User: The target is a DUF2314 domain-containing protein from Pseudomonadota: MSLAELKTDGWELEDGEARHAEAPTTFEIPPAVERNSLQPGQIVKLMFRIALSDANGEESEHTERMWVIVGGRVGTFYVGTLDNDAGCTNEFKAGLKVVFAPRHVIQIWRES

The starting binder is a nanobody: QVQLVESGGGSVQAGGSLRLSCAASGKTFSIYAMGWFRQAPGKEREGVAALGKIGGRTYYADSVKGRFTVSLDNAKNTVYLQMNSLKPEDTALYYCAAATVAGGLGSLEELADYWGQGTQVTVSA

Modelled complex:
């Protein structure tokens, strides 16, 4: 299974582990053990990169941090359901199912 | 649920054209991507073309690039495969598939929740 790639699919998930490795004290992510043991119903934040074209065919990239409700696993991936709408496009609406990996998880929702 | 119905298959001579249709009905608002697969006798099923609803992105197998075009009529929830310059090697049973899970278009076979019954395409020399 392959994940969405910005060039071919018009969107992708940002690699949170890579971002953390570049800036470990300013871009913090949940521990790997927690990201690898998500349960259905947990809510995670993912970082979406979305390529949009204007009327002239010029592309722009947008980054959206969106909440996703964890559903289950498919192989080494999770499938979750988008819990909010993207601000930059109507093509990403709550209810959309998305495939993601533990490395994409930048936050786990915690009730206080 | 989603139901998929293919049509437009048939017999043509090499160099000819055919247009396949796949009409989706039911809870079609949840569809992320639709695409075409084919299986010739004695061979593994292979992806032919796919179209993602996000941004209208398309994917084609190398063997059909430049000859086949996938398109979508959103009003009818129907995906088309225009097949030009057909070759005997294109002879196969062609299946429509749809996914309700967003991922890479190259993984549509693994992501697909729904499959049609298939429509036969036969290309004679």
């Amino acid at each position: 299974m392959s994940l969405a790639e910005l060039k071919t699919d018009g969107w992708e998930l940002e690699d949170g582990e890579a971002r953390h490795a570049e800036a470990p004290t300013t871009f913090e992510i949940p521990p790997a053990v927690e990201r690898n043991s998500l349960q259905p119903g947990q809510i995670v934040k993912l970082m979406f990169r979305i390529a949009l074209s204007d009327a002239n065919g010029e592309e722009s990239e947008h980054t959206e941090r969106m909440w996703v409700i964890v559903g289950g696993r498919v192989g080494t991936f999770y499938v979750g359901t988008l819990d909010n709408d993207a601000g930059c496009t109507n093509e990403f609406k709550a209810g959309l199912k998305v495939v993601f990996a533990p490395r994409h998880v930048i936050q786990i929702w915690r009730e206080s | 649920q989603v139901q998929l119905v293919e049509s437009g298959g048939g017999s043509v001579q090499a160099g000819g054209s055919l247009r396949l249709s796949c009409a989706a009905s039911g809870k079609t608002f949840s569809i992320y991507a639709m695409g075409w697969f084919r299986q010739a006798p004695g061979k593994e099923r292979e992806g032919v073309a796919a179209l993602g609803k996000i941004g209208g992105r398309t994917y084609y197998a190398d063997s059909v690039k430049g000859r086949f075009t996938v398109s979508l009529d959103n009003a009818k929830n129907t995906v088309y495969l225009q097949m030009n310059s057909l070759k005997p090697e294109d002879t196969a049973l062609y299946y429509c598939a749809a996914a309700t899970v967003a991922g890479g278009l190259g993984s549509l076979e693994e992501l697909a929740d729904y499959w049609g019954q298939g429509t036969q395409v036969t290309v004679s020399a």

How does it sit?

Expert: Structures and outcomes here are model predictions, so experiments might show something different. Numbering runs sequentially along each chain, not by an antibody scheme.

In CDR3, binder Ala102 packs against target Trp11, Leu96 and Val98 and forms backbone hydrogen bonds with target Lys97 and Val99. Binder Gly104 and Ser107 bond to the target's N-terminal Ser2. In CDR2, binder Ile54 rests on target Trp11, Glu91 and Phe92, while binder Arg57 forms a salt bridge with target Glu59. In CDR1, binder Tyr32 hydrogen-bonds to target Trp11.

User: Each step mutates the incumbent, the best binder so far. Briefly: Gly103Asp with Gly104Arg, and binding?

Expert: They are predicted to impair it severely. Both CDR3 glycines lie beside the target's N-terminus, and the variant has no reliable placement. Charged side chains may not fit there.

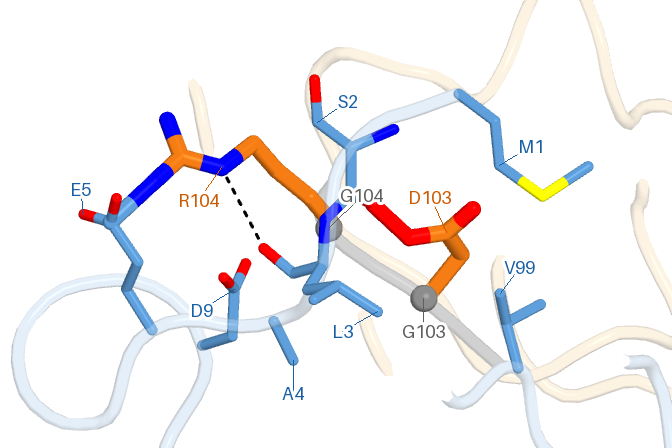
Gly103Asp and Gly104Arg near target Ser2, Leu3 and Asp9, with old side chains gray, new ones orange and target residues blue. The close-ups each come from a single predicted structure, whose polar contacts are dashed; the text follows the consensus of the predictions, so the two can differ.

User: What are Gly55Leu and Ala112Gly likely to do to binding?

Expert: Likely little, so the incumbent stays. In CDR2, Leu55 trades a backbone hydrogen bond to target Glu91 for packing on target Gly10, Trp11 and Ile50. CDR3 position 112 has no lasting contact either way. Gains and losses elsewhere may cancel.

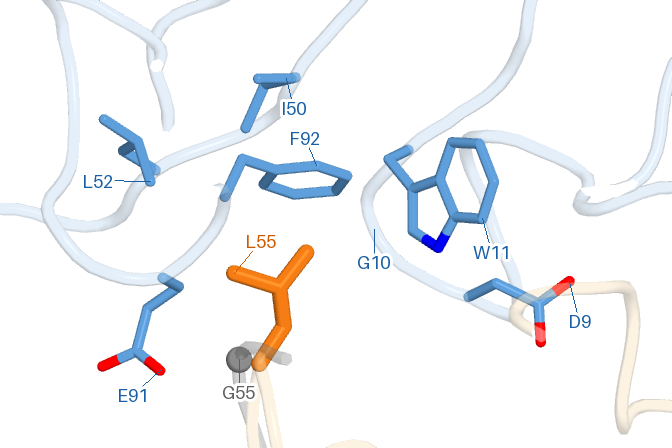
Gly55Leu beside target Gly10, Trp11, Ile50 and Glu91.

User: Relative to the incumbent, would Val101Pro with Gly103Ile be expected to raise or lower binding?

Expert: Lower it sharply, most likely. Binder Val101 packs on target Val79 and Lys97, but the variant cannot be placed with confidence. Proline could distort CDR3, or isoleucine could crowd it.

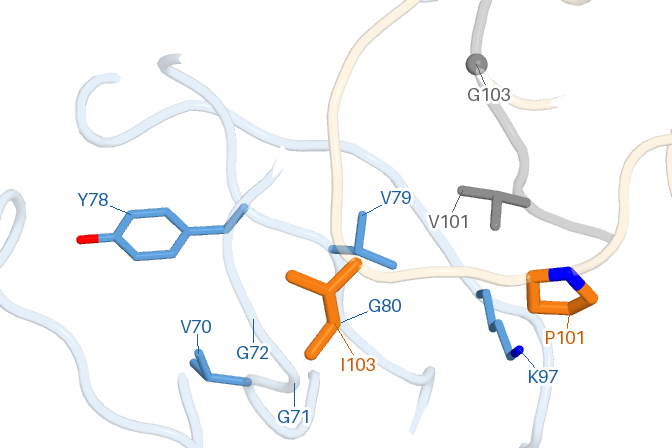
Val101Pro and Gly103Ile overlaid on the incumbent's pose, near target Val79 and Lys97.

User: Explain what Tyr32Phe and Ser107Tyr do to binding.

Expert: They impair it in the prediction. Binder Phe32 packs on target Trp11 and Leu96 but lacks the hydroxyl that bonded to Trp11. Binder Tyr107 lies against target Met1 and Ser2 without serine's hydrogen bonds. The new packing apparently fails to compensate.

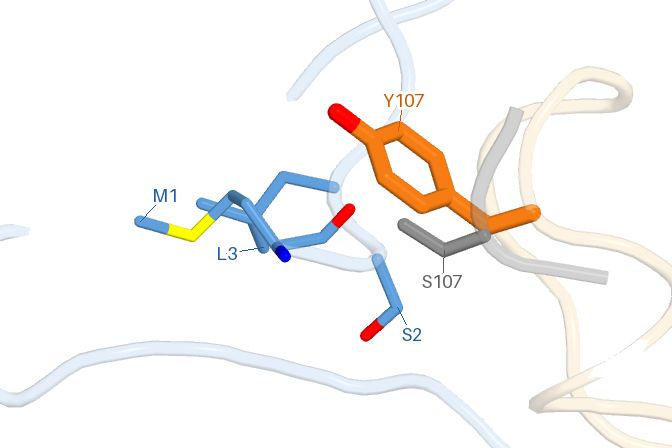
Ser107Tyr beside target Met1, Ser2 and Leu3.

User: Good or bad for binding: Arg57Tyr with Ser107Gly?

Expert: Good, as modelled, and this becomes the incumbent. Binder Tyr57 gives up the salt bridge to target Glu59 and packs along target Thr8, Asp9 and Gly10. Binder Gly107 only grazes target Ser2. The contacts don't readily explain the gain, though glycine may let CDR3 settle more comfortably.

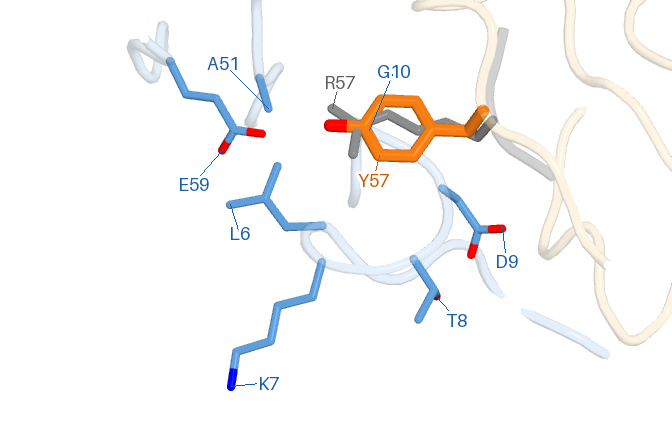
Arg57Tyr near target Thr8, Asp9, Gly10 and Glu59.

User: Briefly: Gly103Ile with Gly104Phe, and binding?

Expert: They are expected to impair it badly. No dependable complex emerges to preserve binder Gly104's backbone bond with target Ser2. Hydrophobic replacements fare as poorly as charged ones, suggesting a problem of space or backbone shape.

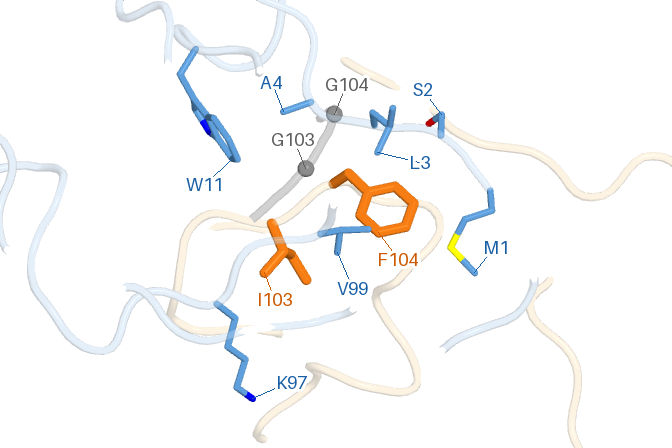
Gly103Ile and Gly104Phe near target Ser2, Ala4 and Trp11.

User: What are Gly55Leu and Tyr57Arg likely to do?

Expert: Likely enhance binding, and both carry forward. Binder Leu55 replaces glycine's backbone bond with packing on target Gly10, Trp11, Glu91 and Phe92, while binder Ile54 leaves Trp11. Binder Arg57 regains its salt bridge to target Glu59. Leucine's earlier appearance was in a neutral pair, so it cannot take sole credit.

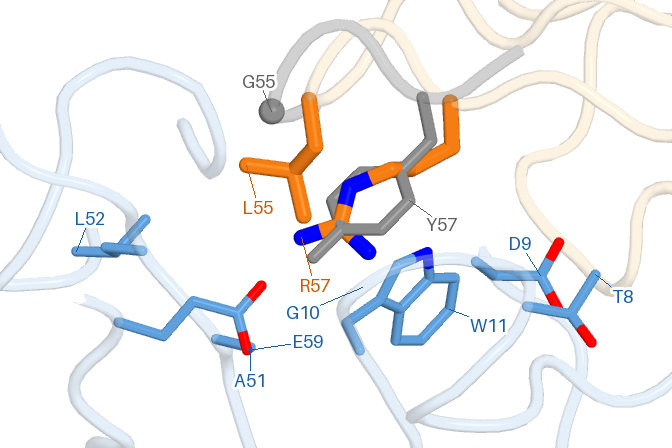
Gly55Leu and Tyr57Arg near target Gly10, Trp11 and Glu59.

User: Would Tyr32His with Gly103Ala be expected to raise or lower binding against this incumbent?

Expert: Lower it greatly, most likely. Here binder Tyr32 just brushes target Leu96, and binder Gly103 skims the target's N-terminal stretch and Trp11. The variant's position is uncertain. Even a methyl group may be too much at 103, although histidine could share the blame.

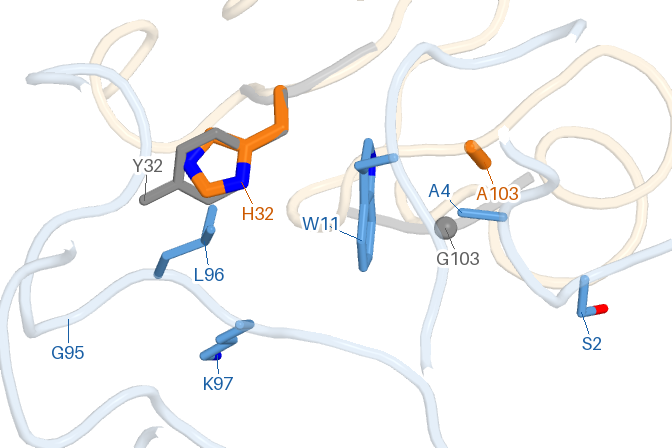
Tyr32His and Gly103Ala overlaid on the incumbent's pose, near target Ser2, Trp11 and Leu96.

User: Explain the effect of Ala102Phe and Leu105Arg.

Expert: They heavily impair predicted binding, leaving no credible arrangement. Binder Ala102 nestles among target Trp11, Leu96 and Val98, where a ring probably cannot fit. Binder Leu105 packs on and backbone-bonds to target Asp9; arginine might suit that acid, but does not rescue the pair.

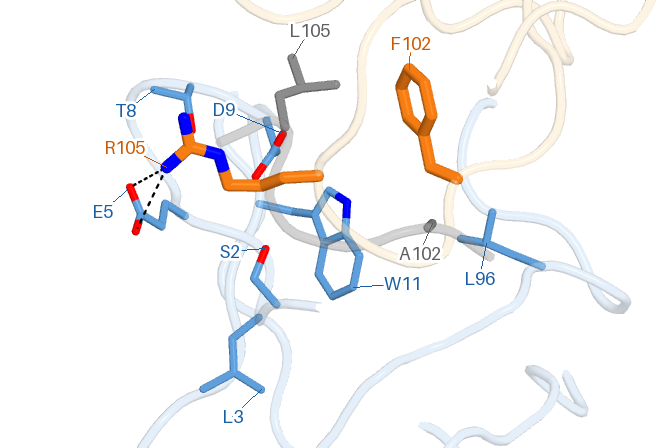
Ala102Phe and Leu105Arg near target Asp9, Trp11 and Leu96.

User: Good or bad for binding: Ala99Ser with Thr100Glu?

Expert: Good, by the prediction, and both join the incumbent. In CDR3, Thr100 hardly reaches target Lys97, whereas the longer, negative Glu100 forms a salt bridge with it. That is the plausible cause, since binder position 99 makes no persistent contact before or after.

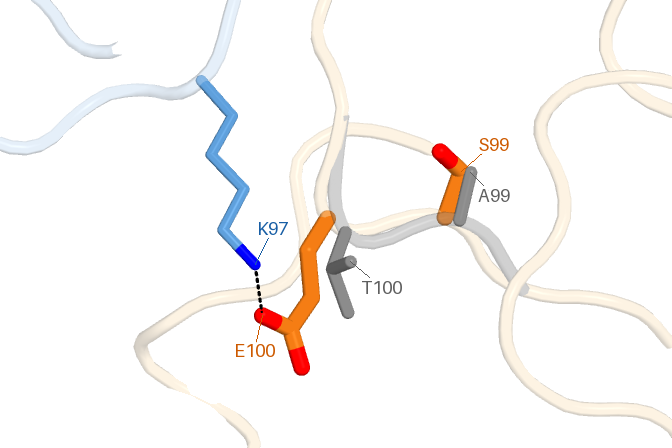
Ala99Ser and Thr100Glu with target Lys97.

User: Briefly: Tyr32Arg with Ala102Pro, and binding?

Expert: They are computed to impair it drastically, with no trustworthy pose. Binder Tyr32 bonds to target Trp11 in this incumbent, and arginine may be a poor substitute. Proline lacks an amide hydrogen, so it probably disrupts binder Ala102's backbone pairing with target Lys97 and Val99.

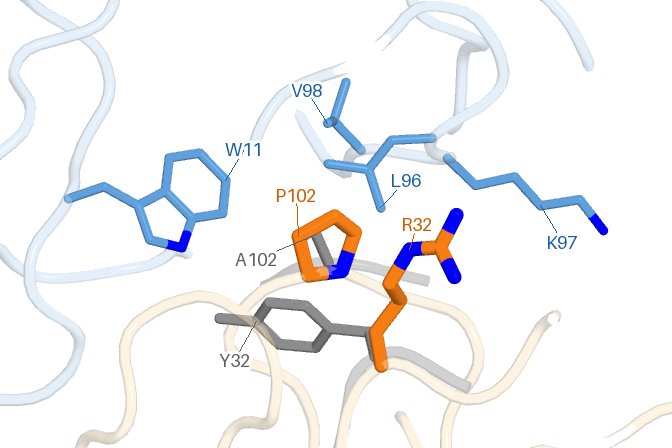
Tyr32Arg and Ala102Pro overlaid on the incumbent's pose, near target Trp11, Leu96 and Lys97.

User: What are Val101Phe and Leu105Val likely to do?

Expert: Likely diminish binding substantially. Binder Phe101 keeps target Val79 and Lys97 and reaches Val74 and Val99, but leaves Val98. Binder Val105 retains the backbone bond to target Asp9. Binder Ala102, however, loses its bond to target Val99, so the ring may pry the backbones apart.

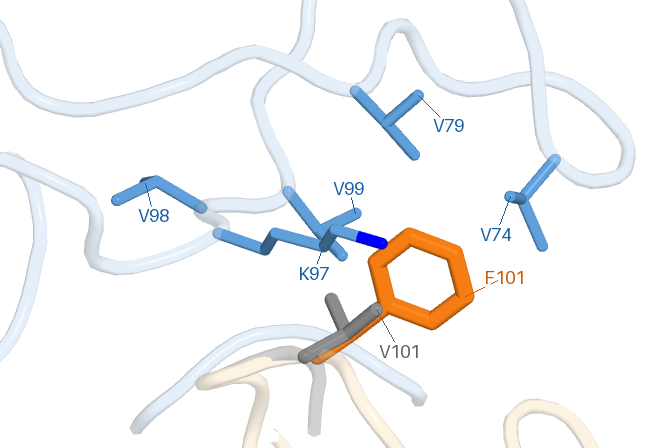
Val101Phe among target Val74, Val79, Lys97, Val98 and Val99.

User: Would Tyr32Phe with Gly107Ser be expected to raise or lower binding?

Expert: Lower it by a wide margin, most likely. Binder Phe32 loses the hydrogen bond to target Trp11 and packs on Leu96. Binder Ser107 swaps glycine's backbone bond with target Met1 for a bond to Ser2. Binder Gly104 also releases target Ser2, and binder Val101 leaves target Val79, suggesting that CDR3 shifts.

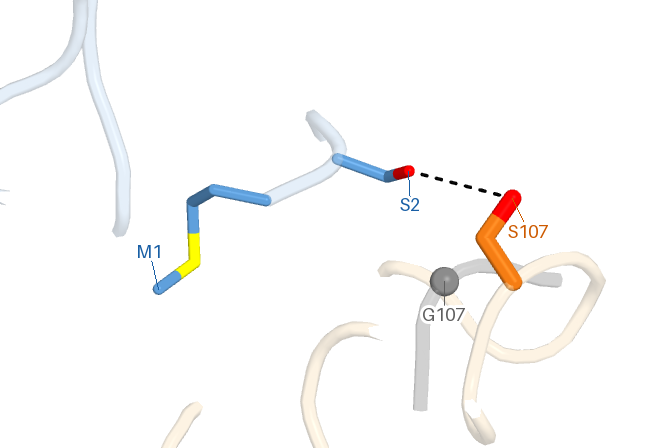
Gly107Ser beside target Met1 and Ser2.

User: Explain what Val101Leu and Gly107Ser do.

Expert: They greatly impair modelled binding. Binder Leu101 keeps target Lys97 and gains Val99 but loses Val79 and Val98. Binder Ser107 again trades target Met1 for Ser2. Backbone bonds break between binder Ala102 and target Val99, and between binder Gly104 and target Ser2. Like phenylalanine, leucine may be too large at 101.

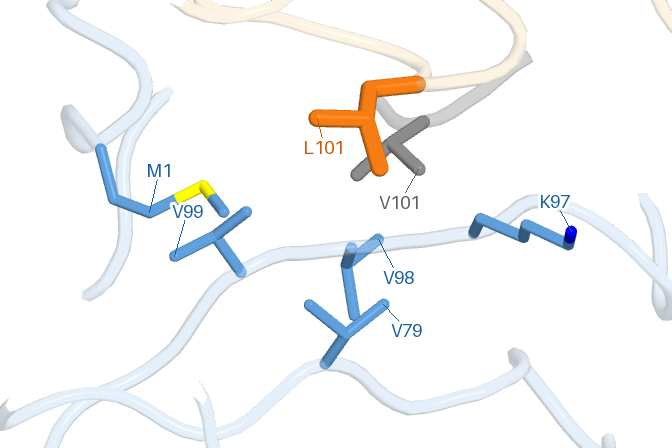
Val101Leu near target Val79, Lys97, Val98 and Val99.

User: Good or bad for binding: Glu100Thr with Gly107Ser?

Expert: Bad, in the prediction, though less so than the previous pair. Binder Thr100 forfeits the salt bridge to target Lys97. Binder Ser107 bonds to target Ser2 and packs on Met1, but loses the backbone bond to Met1. Either reversal could account for the decline.

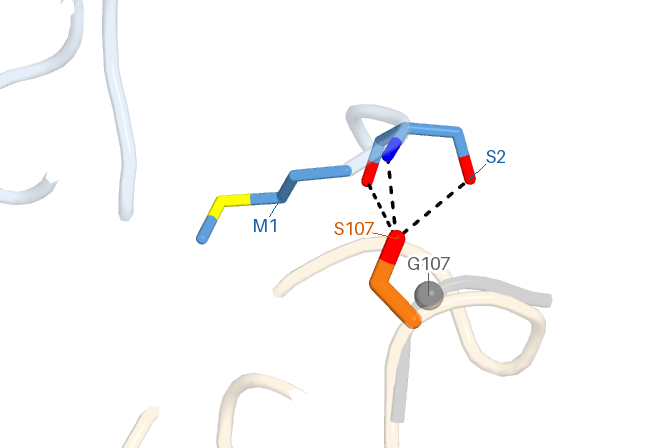
Gly107Ser next to target Met1 and Ser2.

User: Briefly: Tyr59Thr with Gly104Phe, and binding?

Expert: They are predicted to impair it severely, and the binder finds no convincing seat. In CDR2, threonine removes the ring that packs on target Thr8. Phenylalanine at binder 104 again adds bulk where the backbone bonds to target Ser2, probably crowding it.

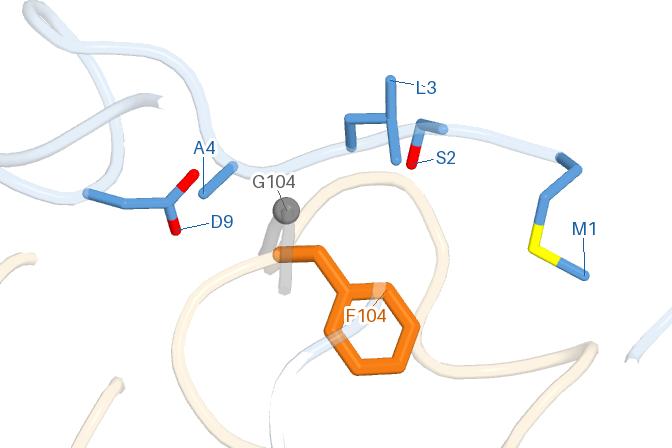
Gly104Phe near target Met1, Ser2, Leu3 and Asp9.

User: What are Ile54Arg and Thr58Ser likely to do?

Expert: Likely enhance binding, and both are kept. Binder Ile54 packs on target Glu91, Phe92 and Leu96. Arg54 retains only Glu91 but adds a hydrogen bond to its backbone, and positive charge may suit that acidic spot. Binder position 58 scarcely meets target Thr8 either way, so arginine seems the likelier contributor.

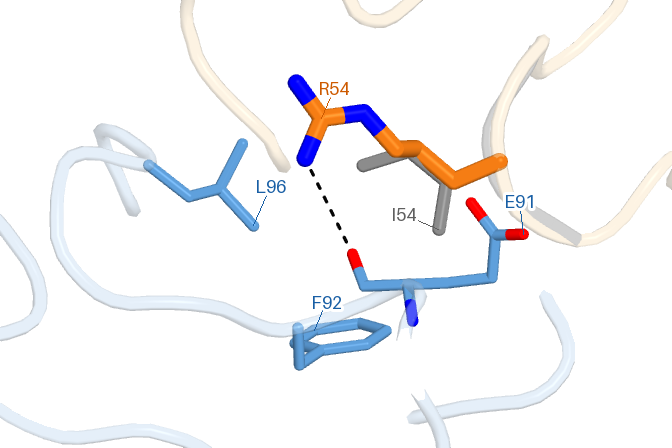
Ile54Arg beside target Glu91, Phe92 and Leu96.

User: Which design is best overall?

Expert: This last incumbent, carrying Ile54Arg, Gly55Leu, Thr58Ser, Ala99Ser, Thr100Glu and Ser107Gly. It is predicted to bind far better than the start, with a confidently modelled interface: QVQLVESGGGSVQAGGSLRLSCAASGKTFSIYAMGWFRQAPGKEREGVAALGKRLGRSYYADSVKGRFTVSLDNAKNTVYLQMNSLKPEDTALYYCAASEVAGGLGGLEELADYWGQGTQVTVSA

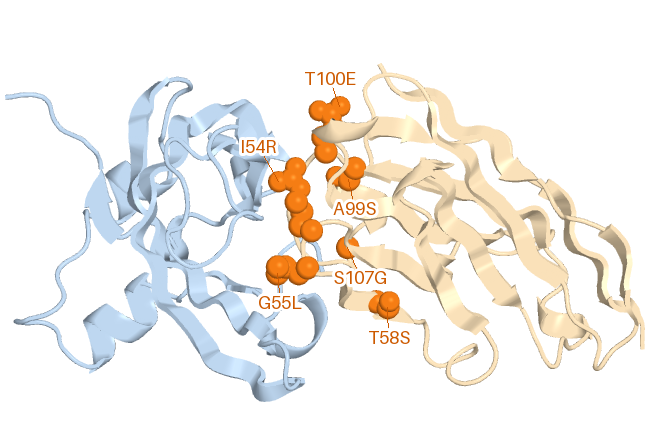
The final complex, with the target pale blue, the binder pale orange and side chains that differ from the start as orange spheres.

User: What does this target want from a binder?

Expert: The predictions favor a compact CDR3 that lays its backbone against the target. That means binder Val101 and Ala102 on the target's Leu96 to Val99 strand, and glycines at binder 103, 104 and 107 beside the target's N-terminus, with binder Leu105 bonding to target Asp9.

Around that core, they favor binder Tyr32 hydrogen-bonding to target Trp11, and binder Leu55 covering target Trp11 and Phe92. Complementary charges suit the edges: binder Glu100 for target Lys97, binder Arg57 for target Glu59, and binder Arg54 beside target Glu91.

They disfavor larger residues or proline at binder 101 and 102, any side chain at 103 or 104, and losing Tyr32. Because mutations come in pairs, each single preference remains an inference.